Biochemist: The target is a phycobiliprotein lyase from an unclassified Pseudanabaena: MTSSSPVVQRSLLSLVQDFFQLSEGKWRSQRRYYTLKDGETQEVVSFLTVQFLAQGSAELIHLADLHELEDATIFTCGTLATWESNYIGPSPKQTTGSTVFGVCGAQLYRDRGFSTSKPVIAQFSMRDPKTMCLRTEYSGNLFEEELTLPIATQTSLRWVG

The starting minibinder is: EEVPEVTLDAELDDGDDPAGTEQLMNVLASFFSFAYPDLGLPELELFYRSLLRQRRASRDPERRRELDRQIRLIREMMRDKEEEERAAAQ

Predicted complex (target, then binder):
């Protein structure tokens, strides 16, 4: 355990490590979409496992390779999410997937985007150990996201155009 | 066993709905959220159709230009996801 600042101010690394450790565990996600014209609903129910990744893990090594980086130790920690998603509606479907995040300084590297297959990088900051703020640019659009980890596991998202 | 739960409900309208559009873009921006697994093509197609309907309903030129940018963004996301699924099917 190495700290860059002993007591007065927590380092970004210390805060993000706490965040990923606090998020570790099993999660359930439900998304529902209502179409007014057809009166149909599209529902997705997902079960996730979130795991903390220490520096040097195989997953972070693979992440570095995807980003064409020679030194995987630039990722000081990370997280792995794996899931099973069940689409409920007129065309039922089950999918599975995973994603890896790696921390390098104030940047969060990911193996692919939320809805894309390309490796991506976001800038991040920590308000406290339970609140991560992300800033991402994609195709000329700026996205800002705030994720808060309350005990009740609520997530807050905000788009800024 | 007690498992943390996150829910999202979204209403997709036939008319011009800036608040609904903001909600859709927030779902897309959950890009880095651990509580939201990747969006699949069924969801992206639903979003795309919703954006097209809103564009047809909008009379404001600035709003239509913003919707055009968002439509281009989501089409790019759909193309990327289609490539991913095609590669996985091999």
């Amino acid at each position: 355990m190495t700290s860059s600042s002993p007591v007065v101010q927590r380092s970004l690394l210390s805060l993000v490590q706490d965040f990923f450790q606090l998020s570790e565990g099993k999660w359930r996600s439900q998304r529902r979409y209502y179409t007014l014209k057809d009166g149909e609903t599209q529902e997705v129910v997902s079960f996730l496992t979130v795991q903390f990744l220490a520096q040097g893990s195989a997953e972070l090594i693979h992440l570095a390779d995807l980003h064409e980086l020679e030194d995987a130790t630039i990722f000081t920690c990370g997280t792995l999410a794996t899931w099973e998603s069940n689409y409920i509606g007129p065309s039922p479907k089950q999918t599975t997937g995973s994603t890896v995040f790696g921390v390098c300084g104030a940047q969060l590297y990911r193996d692919r985007g939320f809805s894309t297959s390309k490796p991506v990088i976001a800038q991040f900051s920590m308000r406290d150990p339970k609140t991560m703020c992300l800033r991402t640019e994609y195709s000329g659009n700026l996205f800002e996201e705030e994720l808060t980890l309350p005990i009740a596991t609520q997530t807050s998202l905000r788009w800024v155009g | 066993e007690e498992v943390p739960e996150v829910t999202l409900d979204a209403e997709l309208d036939d008319g011009d709905d800036p608040a609904g559009t903001e909600q859709l873009m927030n779902v897309l921006a959950s890009f880095f959220s651990f509580a939201y697994p990747d969006l699949g093509l069924p969801e992206l197609e639903l979003f795309y159709r919703s954006l097209l309907r809103q564009r047809r309903a909008s009379r404001d030129p600035e709003r239509r230009r913003e919707l055009d940018r968002q439509i281009r963004l989501i089409r790019e996301m759909m193309r990327d996801k289609e490539e991913e699924e095609r590669a996985a099917a091999q």

Structural biologist: All structures and effects here come from comparing computed predictions, not from measurements.

Biochemist: How does binding shift, if at all, with N26D?

Structural biologist: It is predicted to stay about level. The binder's Asn26, in helix 1, touches target Leu157 and Arg158 and hydrogen-bonds to the backbone of Trp159. Aspartate only rests against Trp159, so those interactions seem dispensable. The starting design remains the baseline.

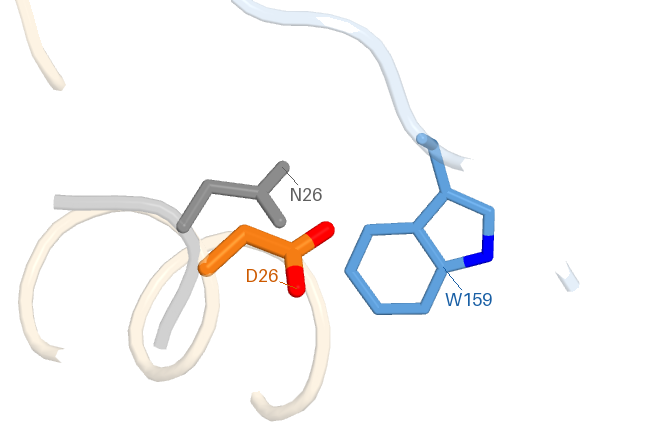
N26D near target Trp159, with the old side chain gray, the new one orange and the target blue. In every panel, a dashed line is a polar contact in that particular model; some don't hold up in repeat predictions, and the text doesn't count them.

Biochemist: Is L12K an upgrade or a downgrade?

Structural biologist: A predicted downgrade. Leu12, on the binder's strand, lies against target Tyr33 and Thr35. Lysine keeps the backbone bond to target Tyr34 but loses that packing, and the binder shifts. The patch probably prefers a nonpolar partner.

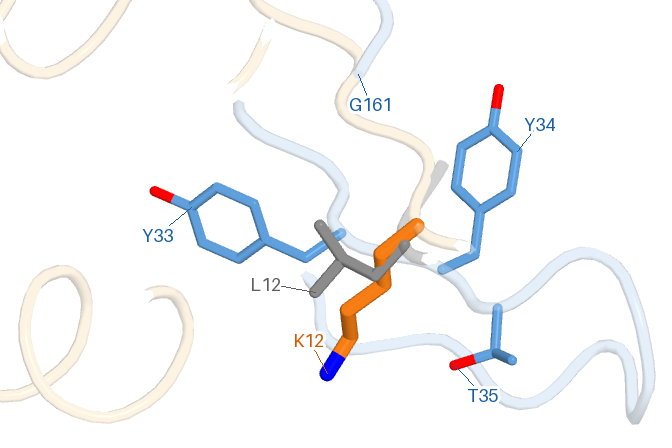
L12K with target Tyr33, Tyr34 and Thr35.

Biochemist: A10I+E11Y would impair recognition. True?

Structural biologist: True, as modelled. On the strand, Ile10 keeps alanine's contacts, and Tyr11 settles against target Tyr34, which glutamate only grazes. However, the binder's Asp38 loses its salt bridge to target Arg110. Neither change can be blamed separately.

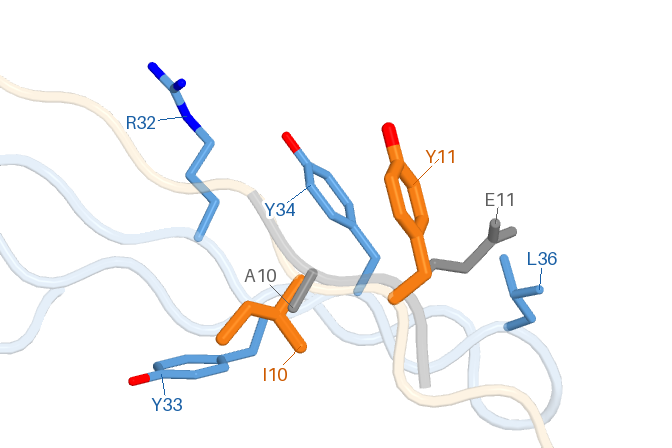
A10I+E11Y with target Arg32, Tyr33, Tyr34 and Leu36.

Biochemist: Will the target be bound less tightly after S33R+L46Y?

Structural biologist: Yes, far less tightly in the prediction, and the mutant has no reliable placement. In the baseline, loop residue Ser33 skims target Glu145 and Leu147, while Leu46 in helix 2 meets target Tyr33 and Gln42. Either larger side chain might crowd its site.

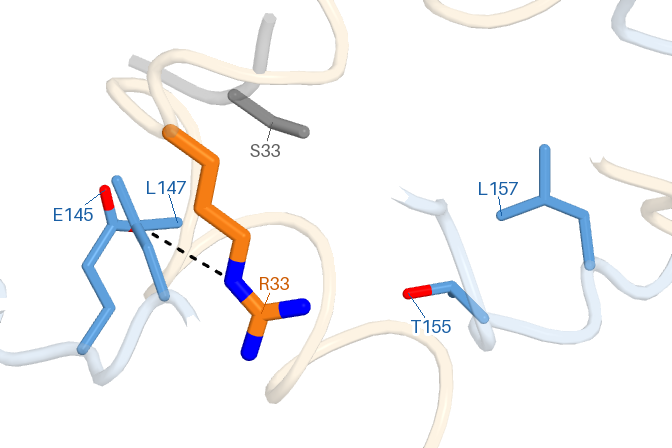
S33R with target Glu145, Leu147 and Leu157.

Biochemist: Which way does affinity move with E11N+D38N?

Structural biologist: Predicted affinity falls sharply. Asp38, in the binder's central loop, forms salt bridges with target Arg110 and Arg112. Asparagine still touches target Trp83 and hydrogen-bonds to Arg110, but both bridges go. Binder Asn11 gains contact with target Tyr34. The lost charge at 38 is a plausible cause, though it isn't isolated.

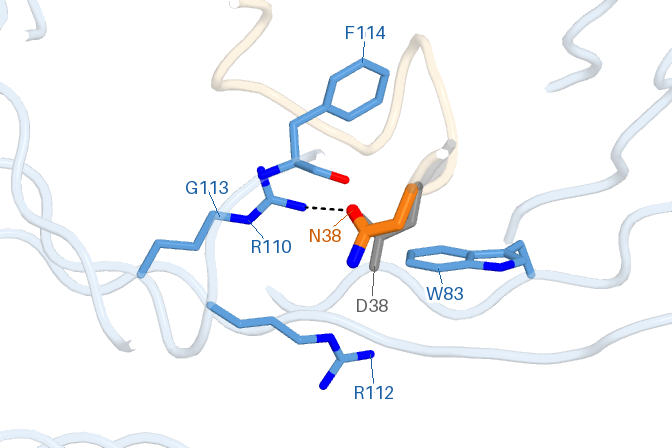
D38N with target Trp83, Arg110, Arg112 and Phe114.

Biochemist: Would L39W+E43Q be preferred over the baseline?

Structural biologist: No, the baseline is expected to bind far better. Its Leu39 rests on target Phe114, and its Glu43 pairs with target Arg31 while hydrogen-bonding to Tyr33 and Tyr87. The mutant can't be positioned with confidence, so added bulk and lost charge are both only suspects.

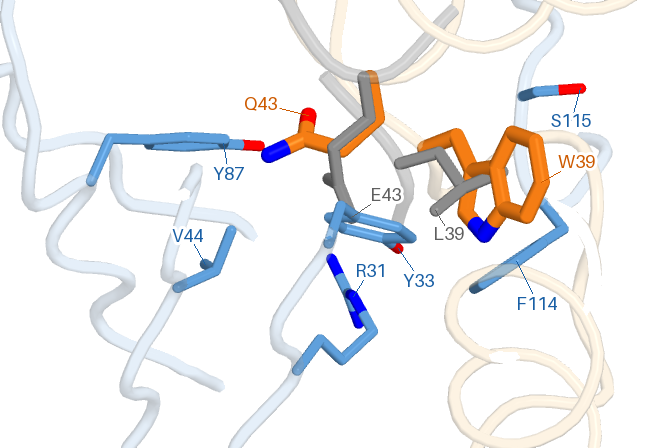
L39W+E43Q overlaid on the baseline pose, with target Arg31, Tyr33, Tyr87 and Phe114.

Biochemist: Does binding shift with D14A?

Structural biologist: It shifts downward in the model. The binder's Asp14, just past the strand, touches target Lys37, whereas alanine finds no lasting partner. Binder Asp16 picks up a salt bridge to that lysine, apparently without making up the loss.

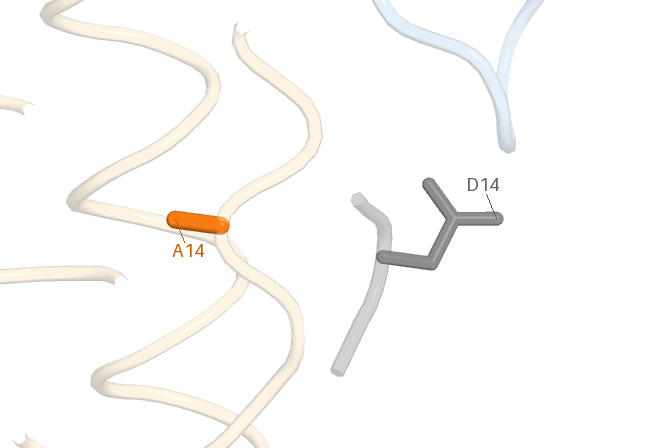
D14A, with no target residue close enough to be drawn.

Biochemist: Is L44S+E83D an upgrade or a downgrade?

Structural biologist: A large predicted downgrade, with no dependable bound arrangement. Neither the binder's Leu44 in helix 2 nor its Glu83 in helix 3 steadily touches the target, so contacts don't explain it. Leu44 might support the binder's own fold.

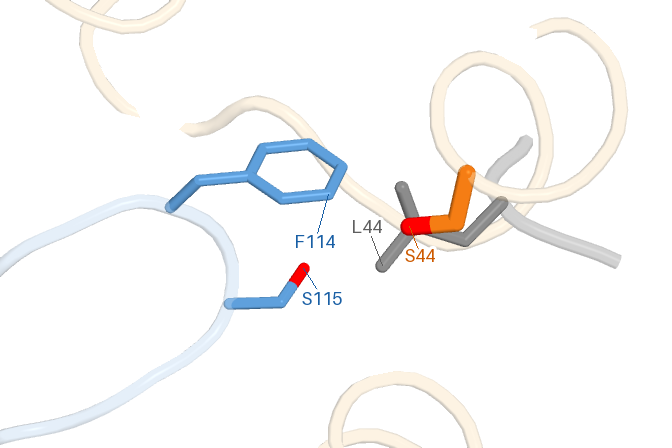
L44S with target Phe114 and Ser115.

Biochemist: E5L+N26I would impair recognition. True?

Structural biologist: True, according to the prediction. On the strand, Leu5 still touches target Arg28 but cannot form glutamate's salt bridge. Binder Ile26 keeps target Leu157 and loses the bond to Trp159. Since N26D tolerates losing that bond, I suspect position 5, but the binder's Asp38 also loses its salt bridges.

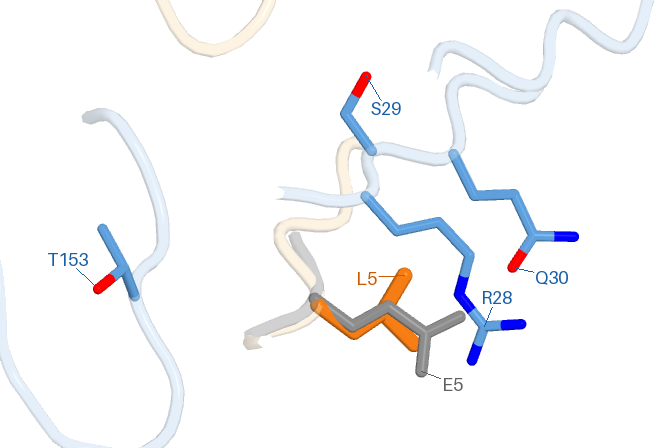
E5L with target Arg28, Ser29 and Gln30.

Biochemist: Is the target held less tightly after F32L+F47L?

Structural biologist: Yes, much less tightly, as computed. In the binder's loop, Leu32 keeps target Phe101 and Leu134, loses Thr136 and adds Met132 and Leu147. In helix 2, Leu47 loses phenylalanine's contact with target Tyr33. That aromatic pairing may matter, but the two effects aren't separated.

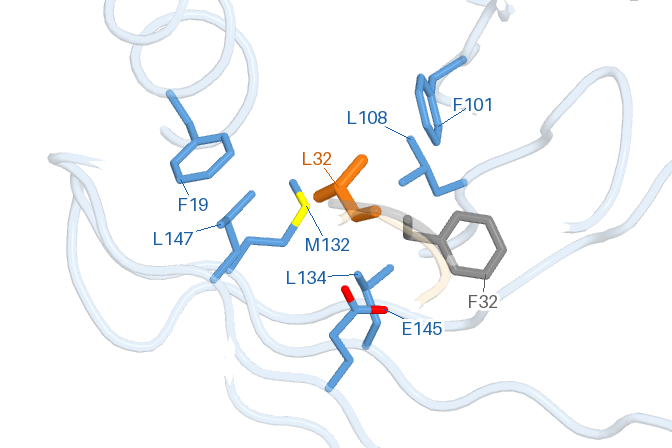
F32L with target Phe101, Met132, Leu134 and Leu147.

Biochemist: Which direction does affinity take with F32N?

Structural biologist: Upward in the prediction, making this the new baseline. Asparagine gives up target Phe101, stays against Leu134, and hydrogen-bonds to Thr136 and the backbone of Phe143. Binder Ser33 also gains a bond to target Glu145. This greasy-looking site evidently offers polar partners that a phenyl ring leaves unused.

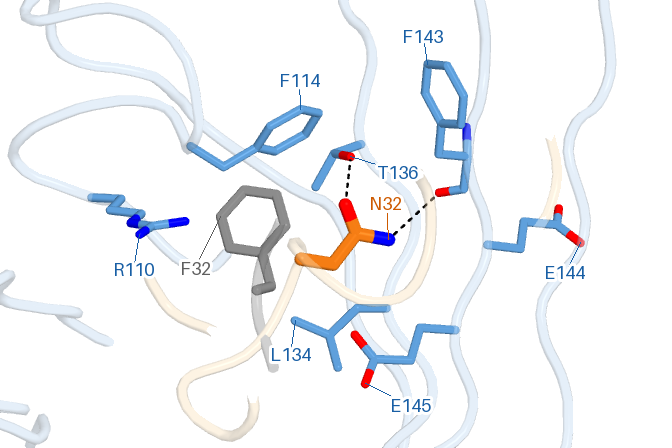
F32N with target Leu134, Thr136, Phe143 and Glu145.

Biochemist: Would adding P37D be preferable?

Structural biologist: No, the baseline is predicted to bind far better, and the mutant's placement is uncertain. The binder's Pro37 nestles against target Leu48 and Trp83. Aspartate would bring charge to that nonpolar patch and could loosen the loop.

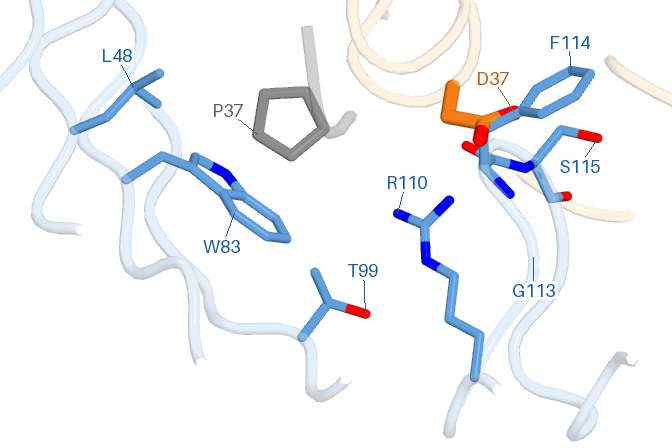
P37D overlaid on the baseline pose, with target Leu48, Trp83 and Arg110.

Biochemist: How does binding respond to L73A+E84N?

Structural biologist: Modelled binding goes down. In helix 3, Ala73 can't reach target Tyr138 and Asn141 as leucine does, and Asn84 loses glutamate's salt bridge to target Arg112. Either loss could be responsible.

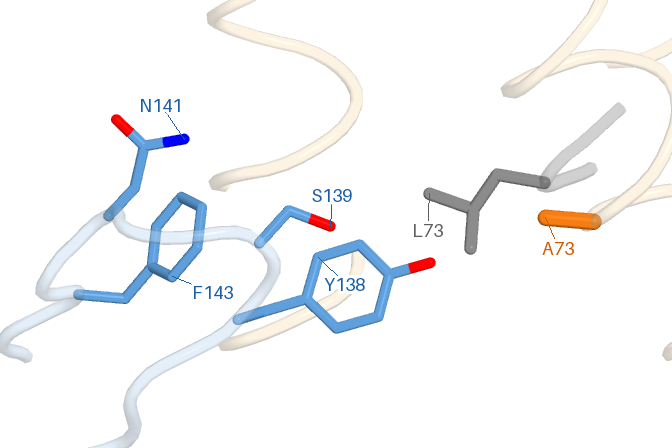
L73A with target Tyr138, Ser139 and Asn141.

Biochemist: Is L39A+E85Q an upgrade or a downgrade?

Structural biologist: Neither; it is a predicted sideways move, so the baseline stands. Binder Ala39 still touches target Phe114, while Gln85 in helix 3 gives up a salt bridge to target Lys93. Neither leucine's bulk nor that bridge looks essential.

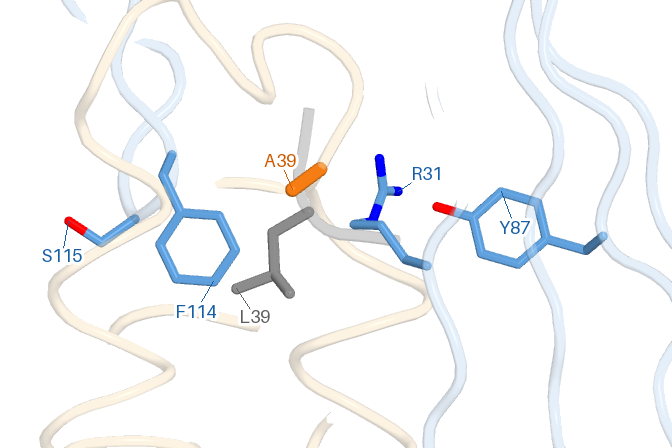
L39A with target Arg31, Tyr87 and Phe114.

Biochemist: A29E would impair recognition. True?

Structural biologist: True, in the model. Ala29 in helix 1 fits against target Phe143 and Leu157. Glutamate gains a bond to the backbone of target Glu144 but loses Leu157, and binder Met25 and Asn26 lose interactions with target Trp159. A small residue probably lets the helix sit closer.

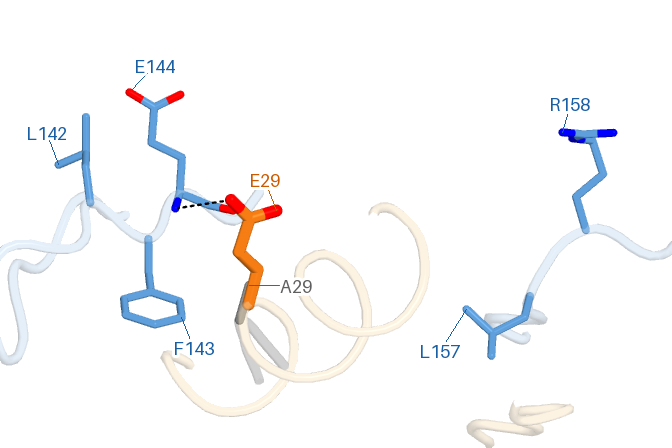
A29E with target Phe143, Glu144 and Leu157.

Biochemist: Will binding be looser after L8M?

Structural biologist: Yes, it is expected to be looser. Methionine keeps the strand's backbone bonds to target Gln30 and Arg32 and adds contact with Arg31 and Tyr33. Other contacts come and go, giving no clear explanation.

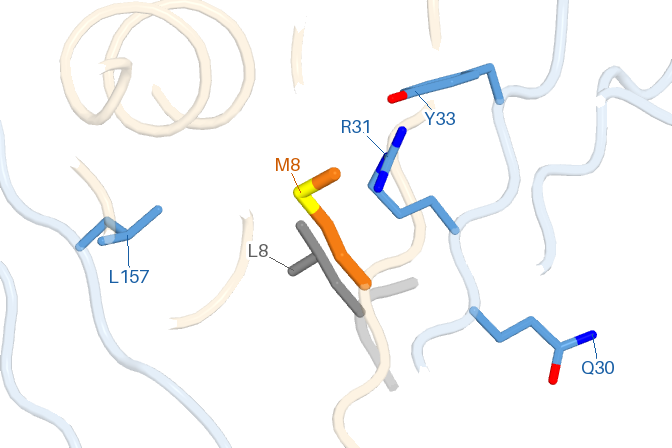
L8M with target Gln30, Arg31 and Tyr33.

Biochemist: Where does affinity go with F31V?

Structural biologist: Downward, as computed. Phe31, ending helix 1, lies against target Arg31 and Phe114. Valine keeps Phe114 and its backbone bonds to target Arg110, but it loses Arg31. The ring's reach seems useful.

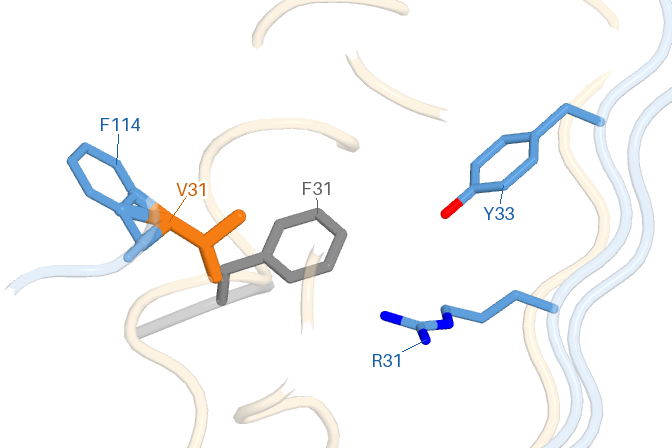
F31V with target Arg31, Tyr33 and Phe114.

Biochemist: Would P4K+Y36F be preferred over the baseline?

Structural biologist: Yes, it is predicted to bind better, and both changes are kept. On the strand, Lys4 retains proline's contacts with target Trp27 and Arg28, bonds to the backbones of Leu22 and Glu24, and adds backbone pairing with Lys26, plausibly through the amide hydrogen that proline lacks. In the loop, Phe36 keeps tyrosine's packing against target Ser29, Arg31 and Gln154 but loses a bond to Gln30. Lys4 looks the likelier contributor, though neither change appears alone.

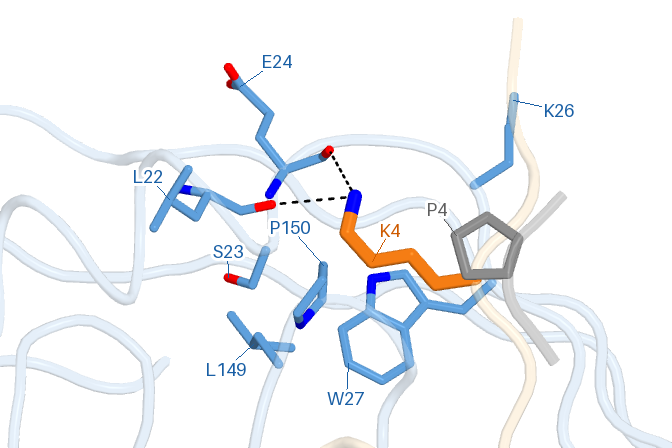
P4K with target Leu22, Glu24, Lys26 and Trp27.

Biochemist: Which design is best overall?

Structural biologist: The one carrying P4K+F32N+Y36F, predicted to bind far better than the start, with a confidently modelled interface: EEVKEVTLDAELDDGDDPAGTEQLMNVLASFNSFAFPDLGLPELELFYRSLLRQRRASRDPERRRELDRQIRLIREMMRDKEEEERAAAQ

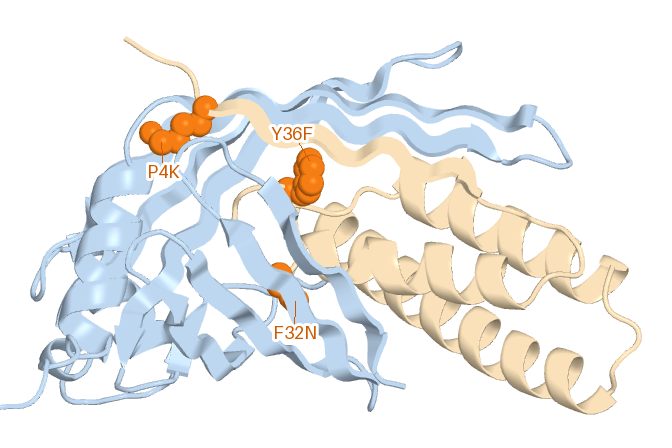
The final complex, with the target pale blue, the binder pale orange and the P4K+F32N+Y36F side chains as orange spheres.

Biochemist: What does this target want from a binder?

Structural biologist: The predictions favor a strand that pairs with the target's backbone from Lys26 to Leu36, with leucines at binder positions 8 and 12, probably Lys4, and Asp14 just beyond. Helix 1 does best with small Ala29 and aromatic Phe31.

In the binder's central loop, they favor Asn32 for hydrogen bonding and Pro37 against target Leu48 and Trp83. Binder Phe34, never varied, sits among target Phe19, Phe20 and Phe101. Acidic side chains at binder positions 38, 43 and 84 meet target Arg112 and Arg31, while binder Phe47 and Leu73 cover target Tyr33 and Tyr138, though the evidence for these comes from paired changes.

The predictions argue against neutralizing those acids, putting lysine at binder position 12, or placing an acid at 29 or 37. They also caution against assuming that extra contacts help, or that residues away from the interface are free to change.